# Antibody variants against a Micrococcaceae HMA domain

How can an antibody grip a surface that offers so few large side chains? This site on an HMA domain-containing protein from Micrococcaceae consists largely of a helix end and neighboring loops, where glycines and exposed backbone lie among aliphatic and polar residues. All structures and binding effects here were computed, and none was tested experimentally.

Target sequence: MSAPQVRTELPIVAAETAGCSCCSTPSAKQLSPQAEGTEYSVTGLTCGHCVQTVEKAVTALDGVTSAAVELVAGGTSRLSVSGPHTEASVRDAVAAAGYSLTSR

Starting antibody Fv: VH: QVQLVQSGAEVKKPGASVKVSCKAFGYTSTEYGIHWVRQAPGQGLEWVGWIAWANGDTNYAQKFQGRVTMTRDTSISTAYMELSRLRSDDTAVYYCAREPERVTGLAIWGQGTMVTVSS VL: DIQMTQSPSSVSASVGDRVTIACRASESIDKFLNWYQQRPGKAPQLLIYAASRLHSGVPSRFSGSGSGTDFTLTINSLQPEDFATYYCQQDFSPSNTFGGGTKLEIK

Numbering is sequential along each chain and follows no antibody scheme. The starting design served as the first lead.

## 1. Tyrosine in place of heavy-chain Glu31

Glu31, in CDR-H1, hydrogen-bonded to the backbone of target Thr76. With tyrosine there, the antibody was predicted to bind far less readily, and glutamate stayed. No reliable pose emerged, but the ring probably could not replace the carboxylate as a hydrogen-bond acceptor.

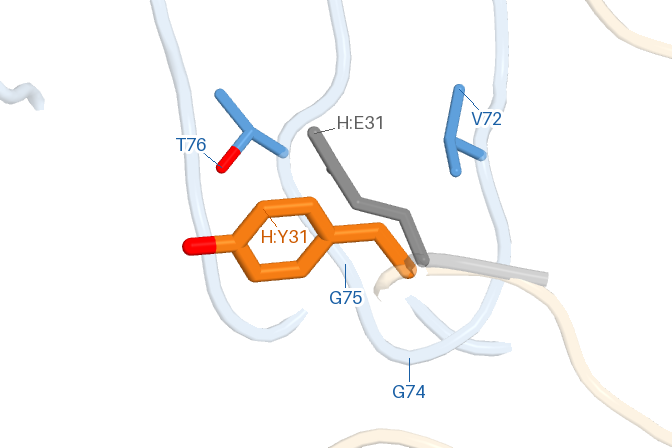
Tyrosine (orange) in place of heavy-chain Glu31 (gray), overlaid on the earlier pose beside target Gly75 and Thr76 (blue). In every panel, a dashed line is a polar contact in that particular model; a bond that most other predictions lack is treated as absent in the text.

## 2. Proline in place of light-chain Phe92

Phe92, in CDR-L3, lay against target Gly48, His49 and Gln52 and made backbone-to-backbone hydrogen bonds with the first two. Predicted binding trailed far behind that of the current lead, and proline was dropped. The complex could not be modeled with confidence. Proline lacks both an amide hydrogen and an aromatic ring, so it may have disrupted both kinds of contact.

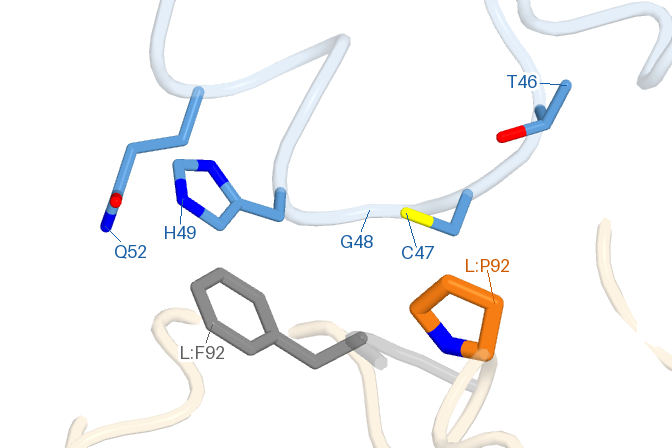
Proline in place of light-chain Phe92, overlaid on the earlier pose beside target Gly48, His49 and Gln52.

## 3. Glutamate in place of light-chain Phe92

This mutation removed the same ring from the target helix. Glutamate shifted computed binding sharply for the worse, so phenylalanine remained. The pose was again uncertain. Because glutamate keeps an ordinary backbone, the result suggested that the ring itself mattered, or that charge was unwelcome here.

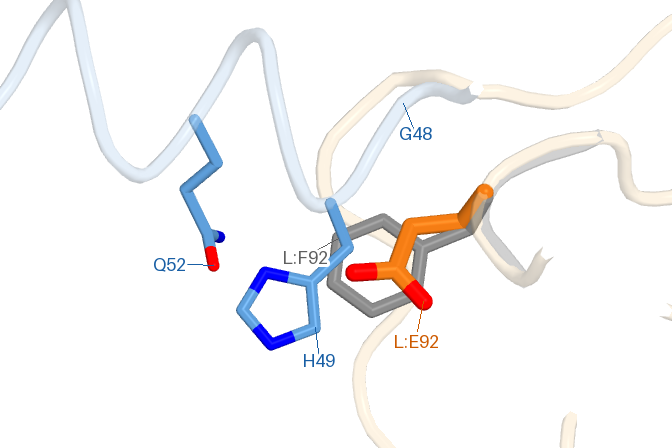
Glutamate in place of light-chain Phe92, overlaid on the earlier pose beside target Gly48, His49 and Gln52.

## 4. Glutamine in place of heavy-chain Arg102

Arg102, in CDR-H3, rested against target Glu70 in a salt bridge. Compared with the current lead, the variant showed a loss of predicted affinity and was set aside. Its contacts could not be assigned, but neutral glutamine cannot form an ion pair, which plausibly explained the loss.

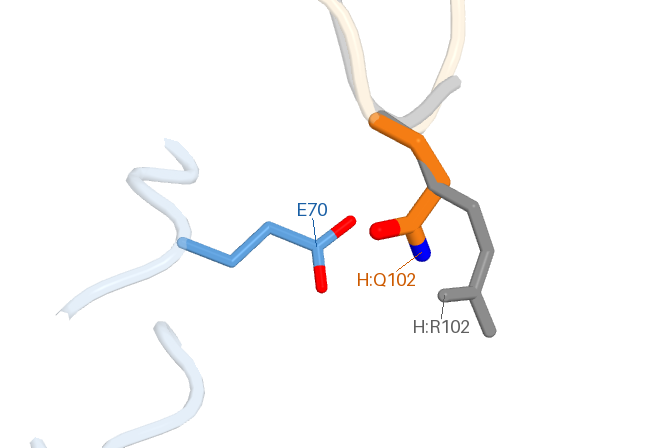
Glutamine in place of heavy-chain Arg102, overlaid on the earlier pose beside target Glu70.

## 5. Serine in place of heavy-chain Tyr32

Tyr32, in CDR-H1, leaned on target Val72. Modeling indicated that serine strengthened the interface, and this variant became the current lead. Serine only grazed target Val72 and Ala73, so the gain may have come from relieving crowding beside that loop.

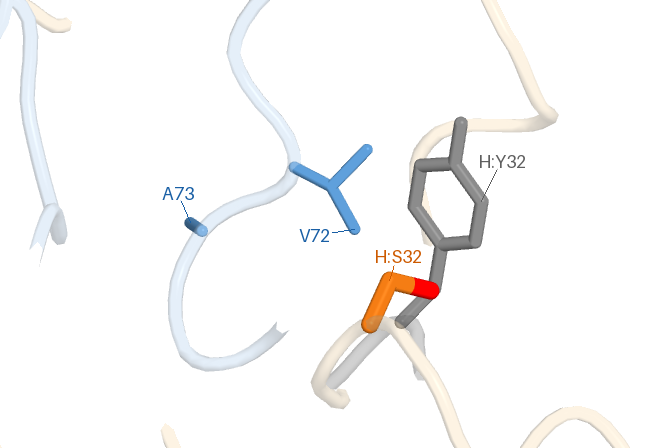
Serine in place of heavy-chain Tyr32, with target Val72 and Ala73.

## 6. Tryptophan in place of heavy-chain Ser32

Ser32 made only glancing contact with target Val72 and Ala73. With tryptophan, predicted binding came out much weaker than for the current lead, which kept serine. No dependable pose was found. Serine had now outranked two aromatic residues, suggesting that space here was limited.

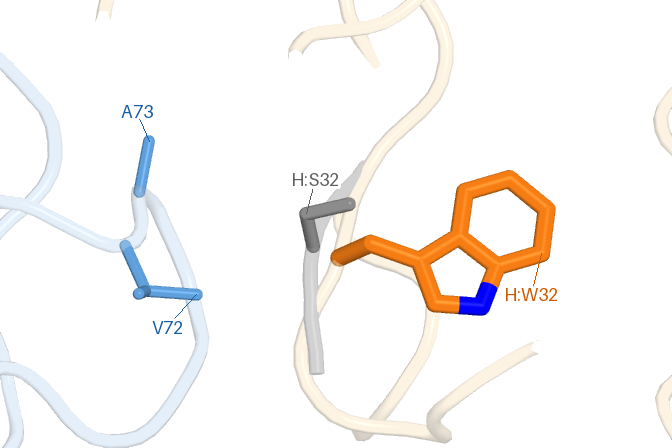
Tryptophan in place of heavy-chain Ser32, overlaid on the earlier pose beside target Val72 and Ala73.

## 7. Tryptophan in place of light-chain Phe32

Phe32, in CDR-L1, covered Gly48 and Val51 of the target helix. The variant was expected to bind about as before and was not adopted. Tryptophan kept both contacts and also reached target Leu71. Either ring apparently covered this patch adequately.

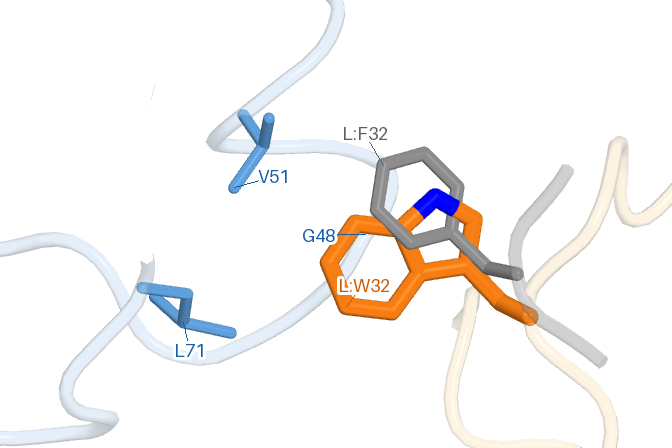
Tryptophan in place of light-chain Phe32, with target Gly48, Val51 and Leu71.

## 8. Lysine in place of heavy-chain Glu31

This mutation reversed the charge of the residue bonded to the backbone of target Thr76. Computed binding fell far short of the current lead's, and glutamate was retained. The variant had no trustworthy pose. As with tyrosine, loss of the carboxylate was the likely cause, since lysine's ammonium group cannot accept a hydrogen bond.

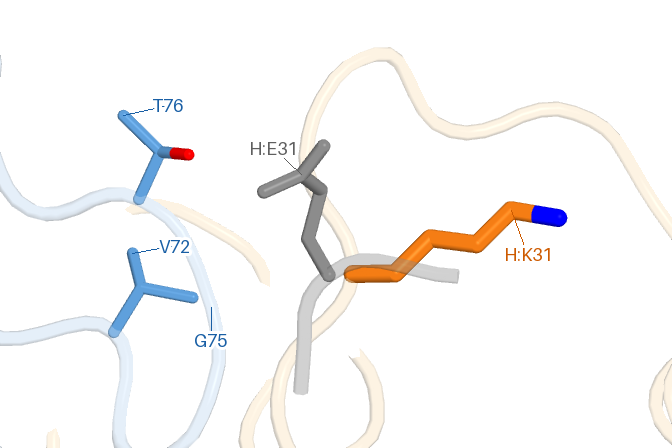
Lysine in place of heavy-chain Glu31, with target Val72, Gly75 and Thr76.

## 9. Tyrosine in place of light-chain Asp91

Asp91, in CDR-L3, shared a backbone-to-backbone hydrogen bond with target Gly48. Placed in the current lead, tyrosine shifted predicted binding strongly for the better and was carried forward. The backbone bond survived, the ring settled against target Leu71, and heavy-chain Glu31 gained another hydrogen bond to target Thr76. Covering leucine with a ring probably helped, as perhaps did removing a charge from nonpolar surroundings.

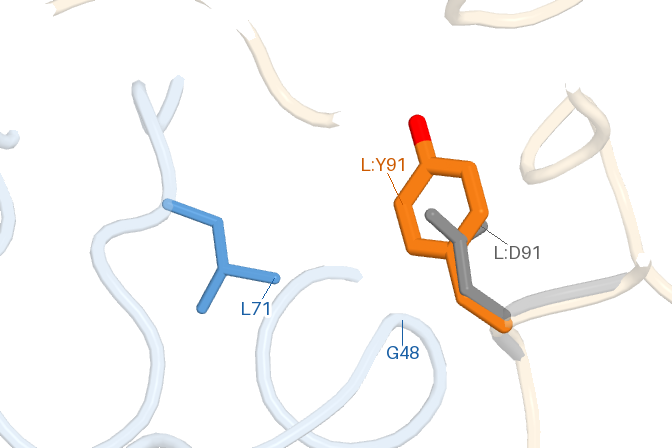
Tyrosine in place of light-chain Asp91, with target Gly48 and Leu71.

## 10. Tyrosine in place of heavy-chain Glu101

Glu101, in CDR-H3, had no consistent contact with the target. Relative to the current lead, the variant showed essentially no change in predicted affinity, and glutamate stayed. Tyrosine met target Val72, but heavy-chain Glu31 lost its added bond to target Thr76. The two effects may have canceled.

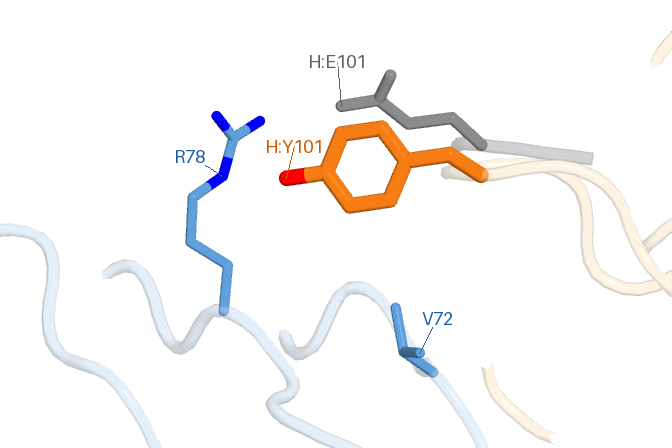
Tyrosine in place of heavy-chain Glu101, with target Val72 and Arg78.

## 11. Aspartate in place of light-chain Pro94

Pro94, in CDR-L3, sat against target Cys47. In the model, aspartate left the interface about as strong as before, and proline was kept. Aspartate hydrogen-bonded to target Thr46 instead, apparently exchanging a nonpolar contact for a polar one of similar worth.

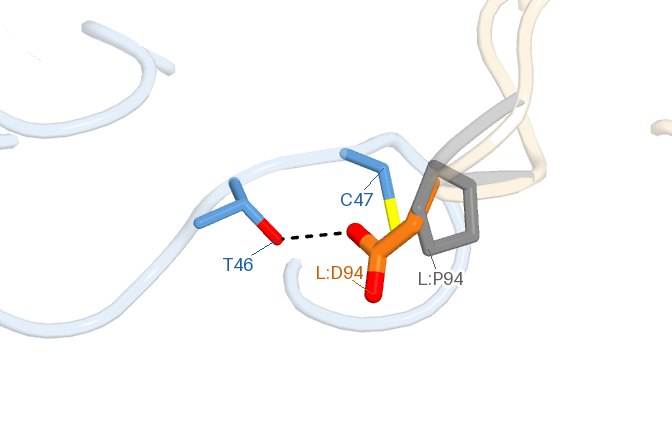
Aspartate in place of light-chain Pro94, with target Thr46 and Cys47.

## 12. Threonine in place of light-chain Tyr91

Tyr91 contacted target Leu71 and bonded through its backbone to target Gly48. With threonine, modeled binding came out weaker than for the current lead, so tyrosine remained. Threonine preserved the backbone bond but missed Leu71, supporting the inference that the ring's packing contributed.

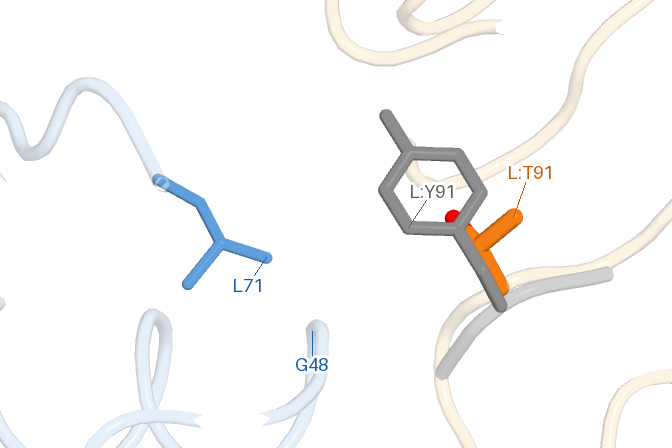
Threonine in place of light-chain Tyr91, with target Gly48 and Leu71.

## 13. Leucine in place of heavy-chain Gly33

Gly33, in CDR-H1, scarcely reached target Ala73. The leucine variant was predicted to bind more readily and became the current lead. Leucine nestled against target Thr46, Ala73 and Gly74, and the pose moved: heavy-chain Thr104 met target Leu71, while heavy-chain Trp50 left Ala73 and Gly74. Leucine likely filled space that glycine had left empty, though the rearrangement may also have contributed.

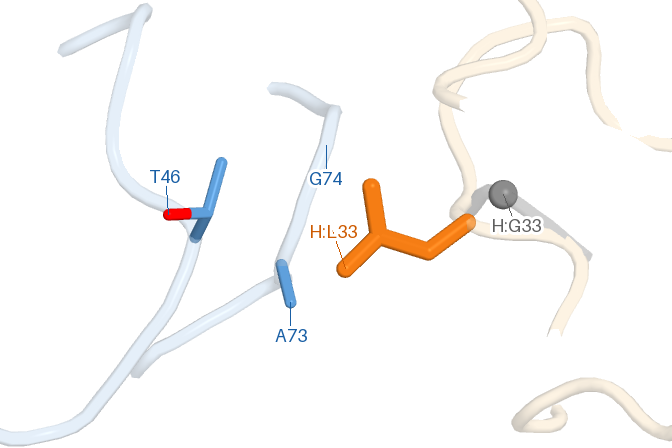
Leucine in place of heavy-chain Gly33, with the earlier antibody overlaid on the new pose beside target Thr46, Ala73 and Gly74.

## 14. Phenylalanine in place of light-chain Ser93

Ser93, in CDR-L3, just brushed target Cys47. Predicted binding lagged far behind that of the current lead, and serine stayed. No convincing pose resulted. A bulky ring may have crowded the start of the target helix, disturbing the backbone bonds made by the neighboring light-chain residues.

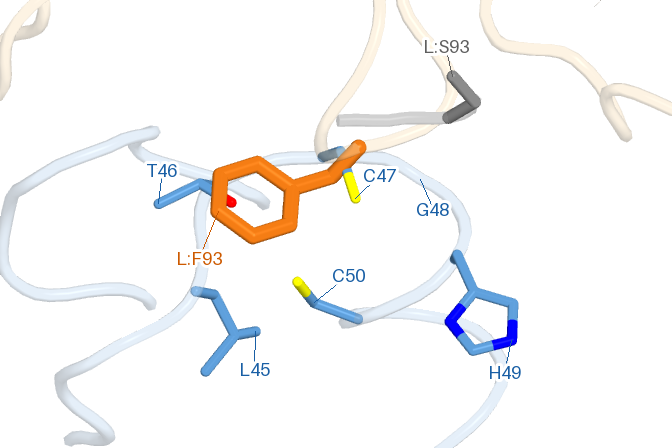
Phenylalanine in place of light-chain Ser93, overlaid on the earlier pose beside target Leu45 through Cys50.

## 15. Phenylalanine in place of heavy-chain Leu33

Leu33 fitted against target Thr46, Ala73 and Gly74. In the current lead, phenylalanine caused a large unfavorable shift in computed binding and was rejected. It touched the same residues, so the contacts did not explain the drop. A rigid, flat ring may have suited the space less well than a branched chain.

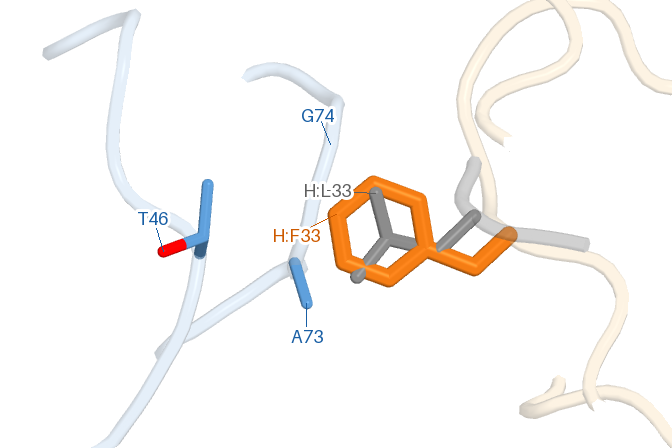
Phenylalanine in place of heavy-chain Leu33, with target Thr46, Ala73 and Gly74.

## 16. Histidine in place of heavy-chain Thr104

Thr104, in CDR-H3, lay against target Leu71. Compared with the current lead, the variant lost predicted affinity, and threonine was retained. Histidine traded the packing for a hydrogen bond to the Leu71 backbone. That bond may not have repaid the lost contact and the cost of stripping water from polar groups.

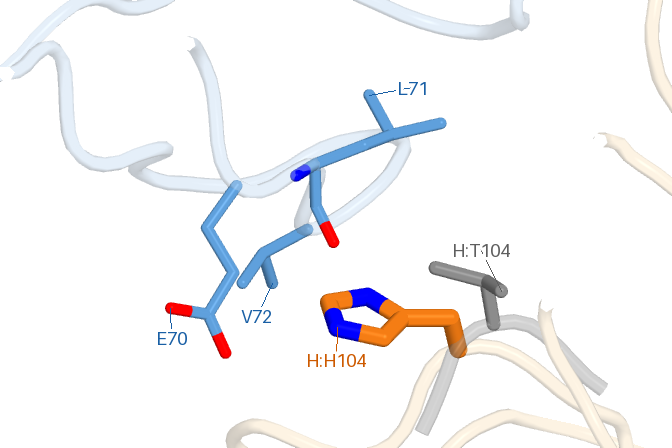
Histidine in place of heavy-chain Thr104, with target Glu70, Leu71 and Val72.

## 17. Isoleucine in place of heavy-chain Glu99

Glu99, in CDR-H3, made marginal contact with target Ala73. According to the model, isoleucine weakened the interface, so glutamate stayed. Isoleucine's contact was equally marginal and offered no explanation; an effect on the shape of CDR-H3 was one possibility.

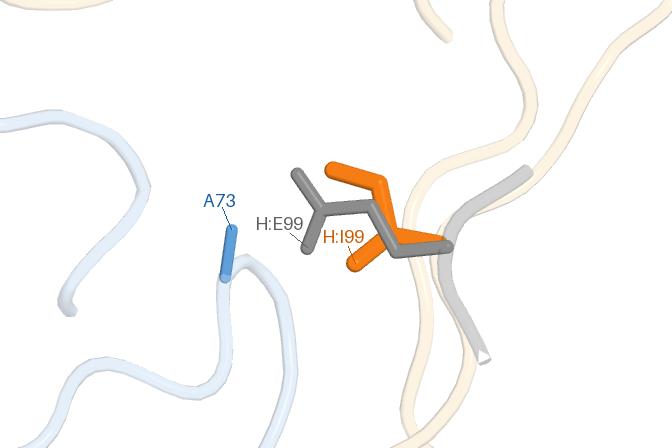
Isoleucine in place of heavy-chain Glu99, with target Ala73.

## The final design and what the predictions favored

Variant 13 ranked best overall, with predicted binding far above that of the start and a confidently modeled interface. It carried serine in place of heavy-chain Tyr32, leucine in place of heavy-chain Gly33 and tyrosine in place of light-chain Asp91.

Final antibody Fv: VH: QVQLVQSGAEVKKPGASVKVSCKAFGYTSTESLIHWVRQAPGQGLEWVGWIAWANGDTNYAQKFQGRVTMTRDTSISTAYMELSRLRSDDTAVYYCAREPERVTGLAIWGQGTMVTVSS VL: DIQMTQSPSSVSASVGDRVTIACRASESIDKFLNWYQQRPGKAPQLLIYAASRLHSGVPSRFSGSGSGTDFTLTINSLQPEDFATYYCQQYFSPSNTFGGGTKLEIK

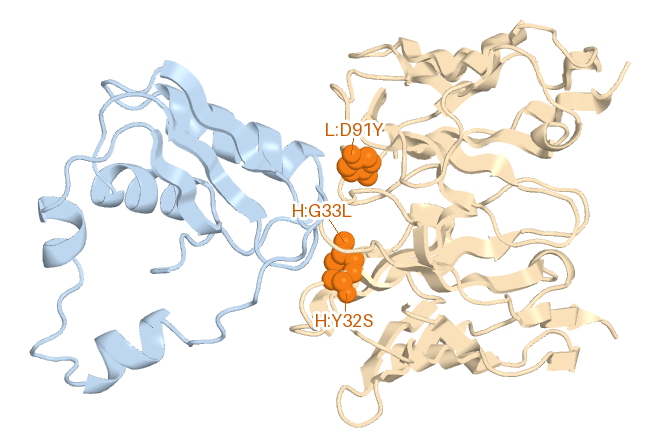
The final complex, with the target pale blue, the antibody pale orange and the side chains that differ from the start as orange spheres.

On the light chain, the predictions favored aromatic residues at positions 32, 91 and 92. These covered the target helix and Leu71, while the backbones of 91 and 92 bonded to the helix end. Position 94 accepted proline or aspartate.

On the heavy chain, they favored a carboxylate at 31 for target Thr76, a small residue at 32, a branched aliphatic side chain at 33 for target Thr46, Ala73 and Gly74, and threonine at 104 against target Leu71. Glutamate outranked isoleucine at 99. Arginine outranked glutamine at 102 in the starting design, but in the final model it lacked its salt bridge and lay near the like-charged target Arg78, leaving its value there uncertain.

The changes to avoid were large rings at heavy-chain 32 and 33 or light-chain 93, and loss of the heavy-chain Glu31 carboxylate or the light-chain rings at 91 and 92. An added contact alone did not ensure stronger predicted binding; the side chain apparently also had to fit the available space.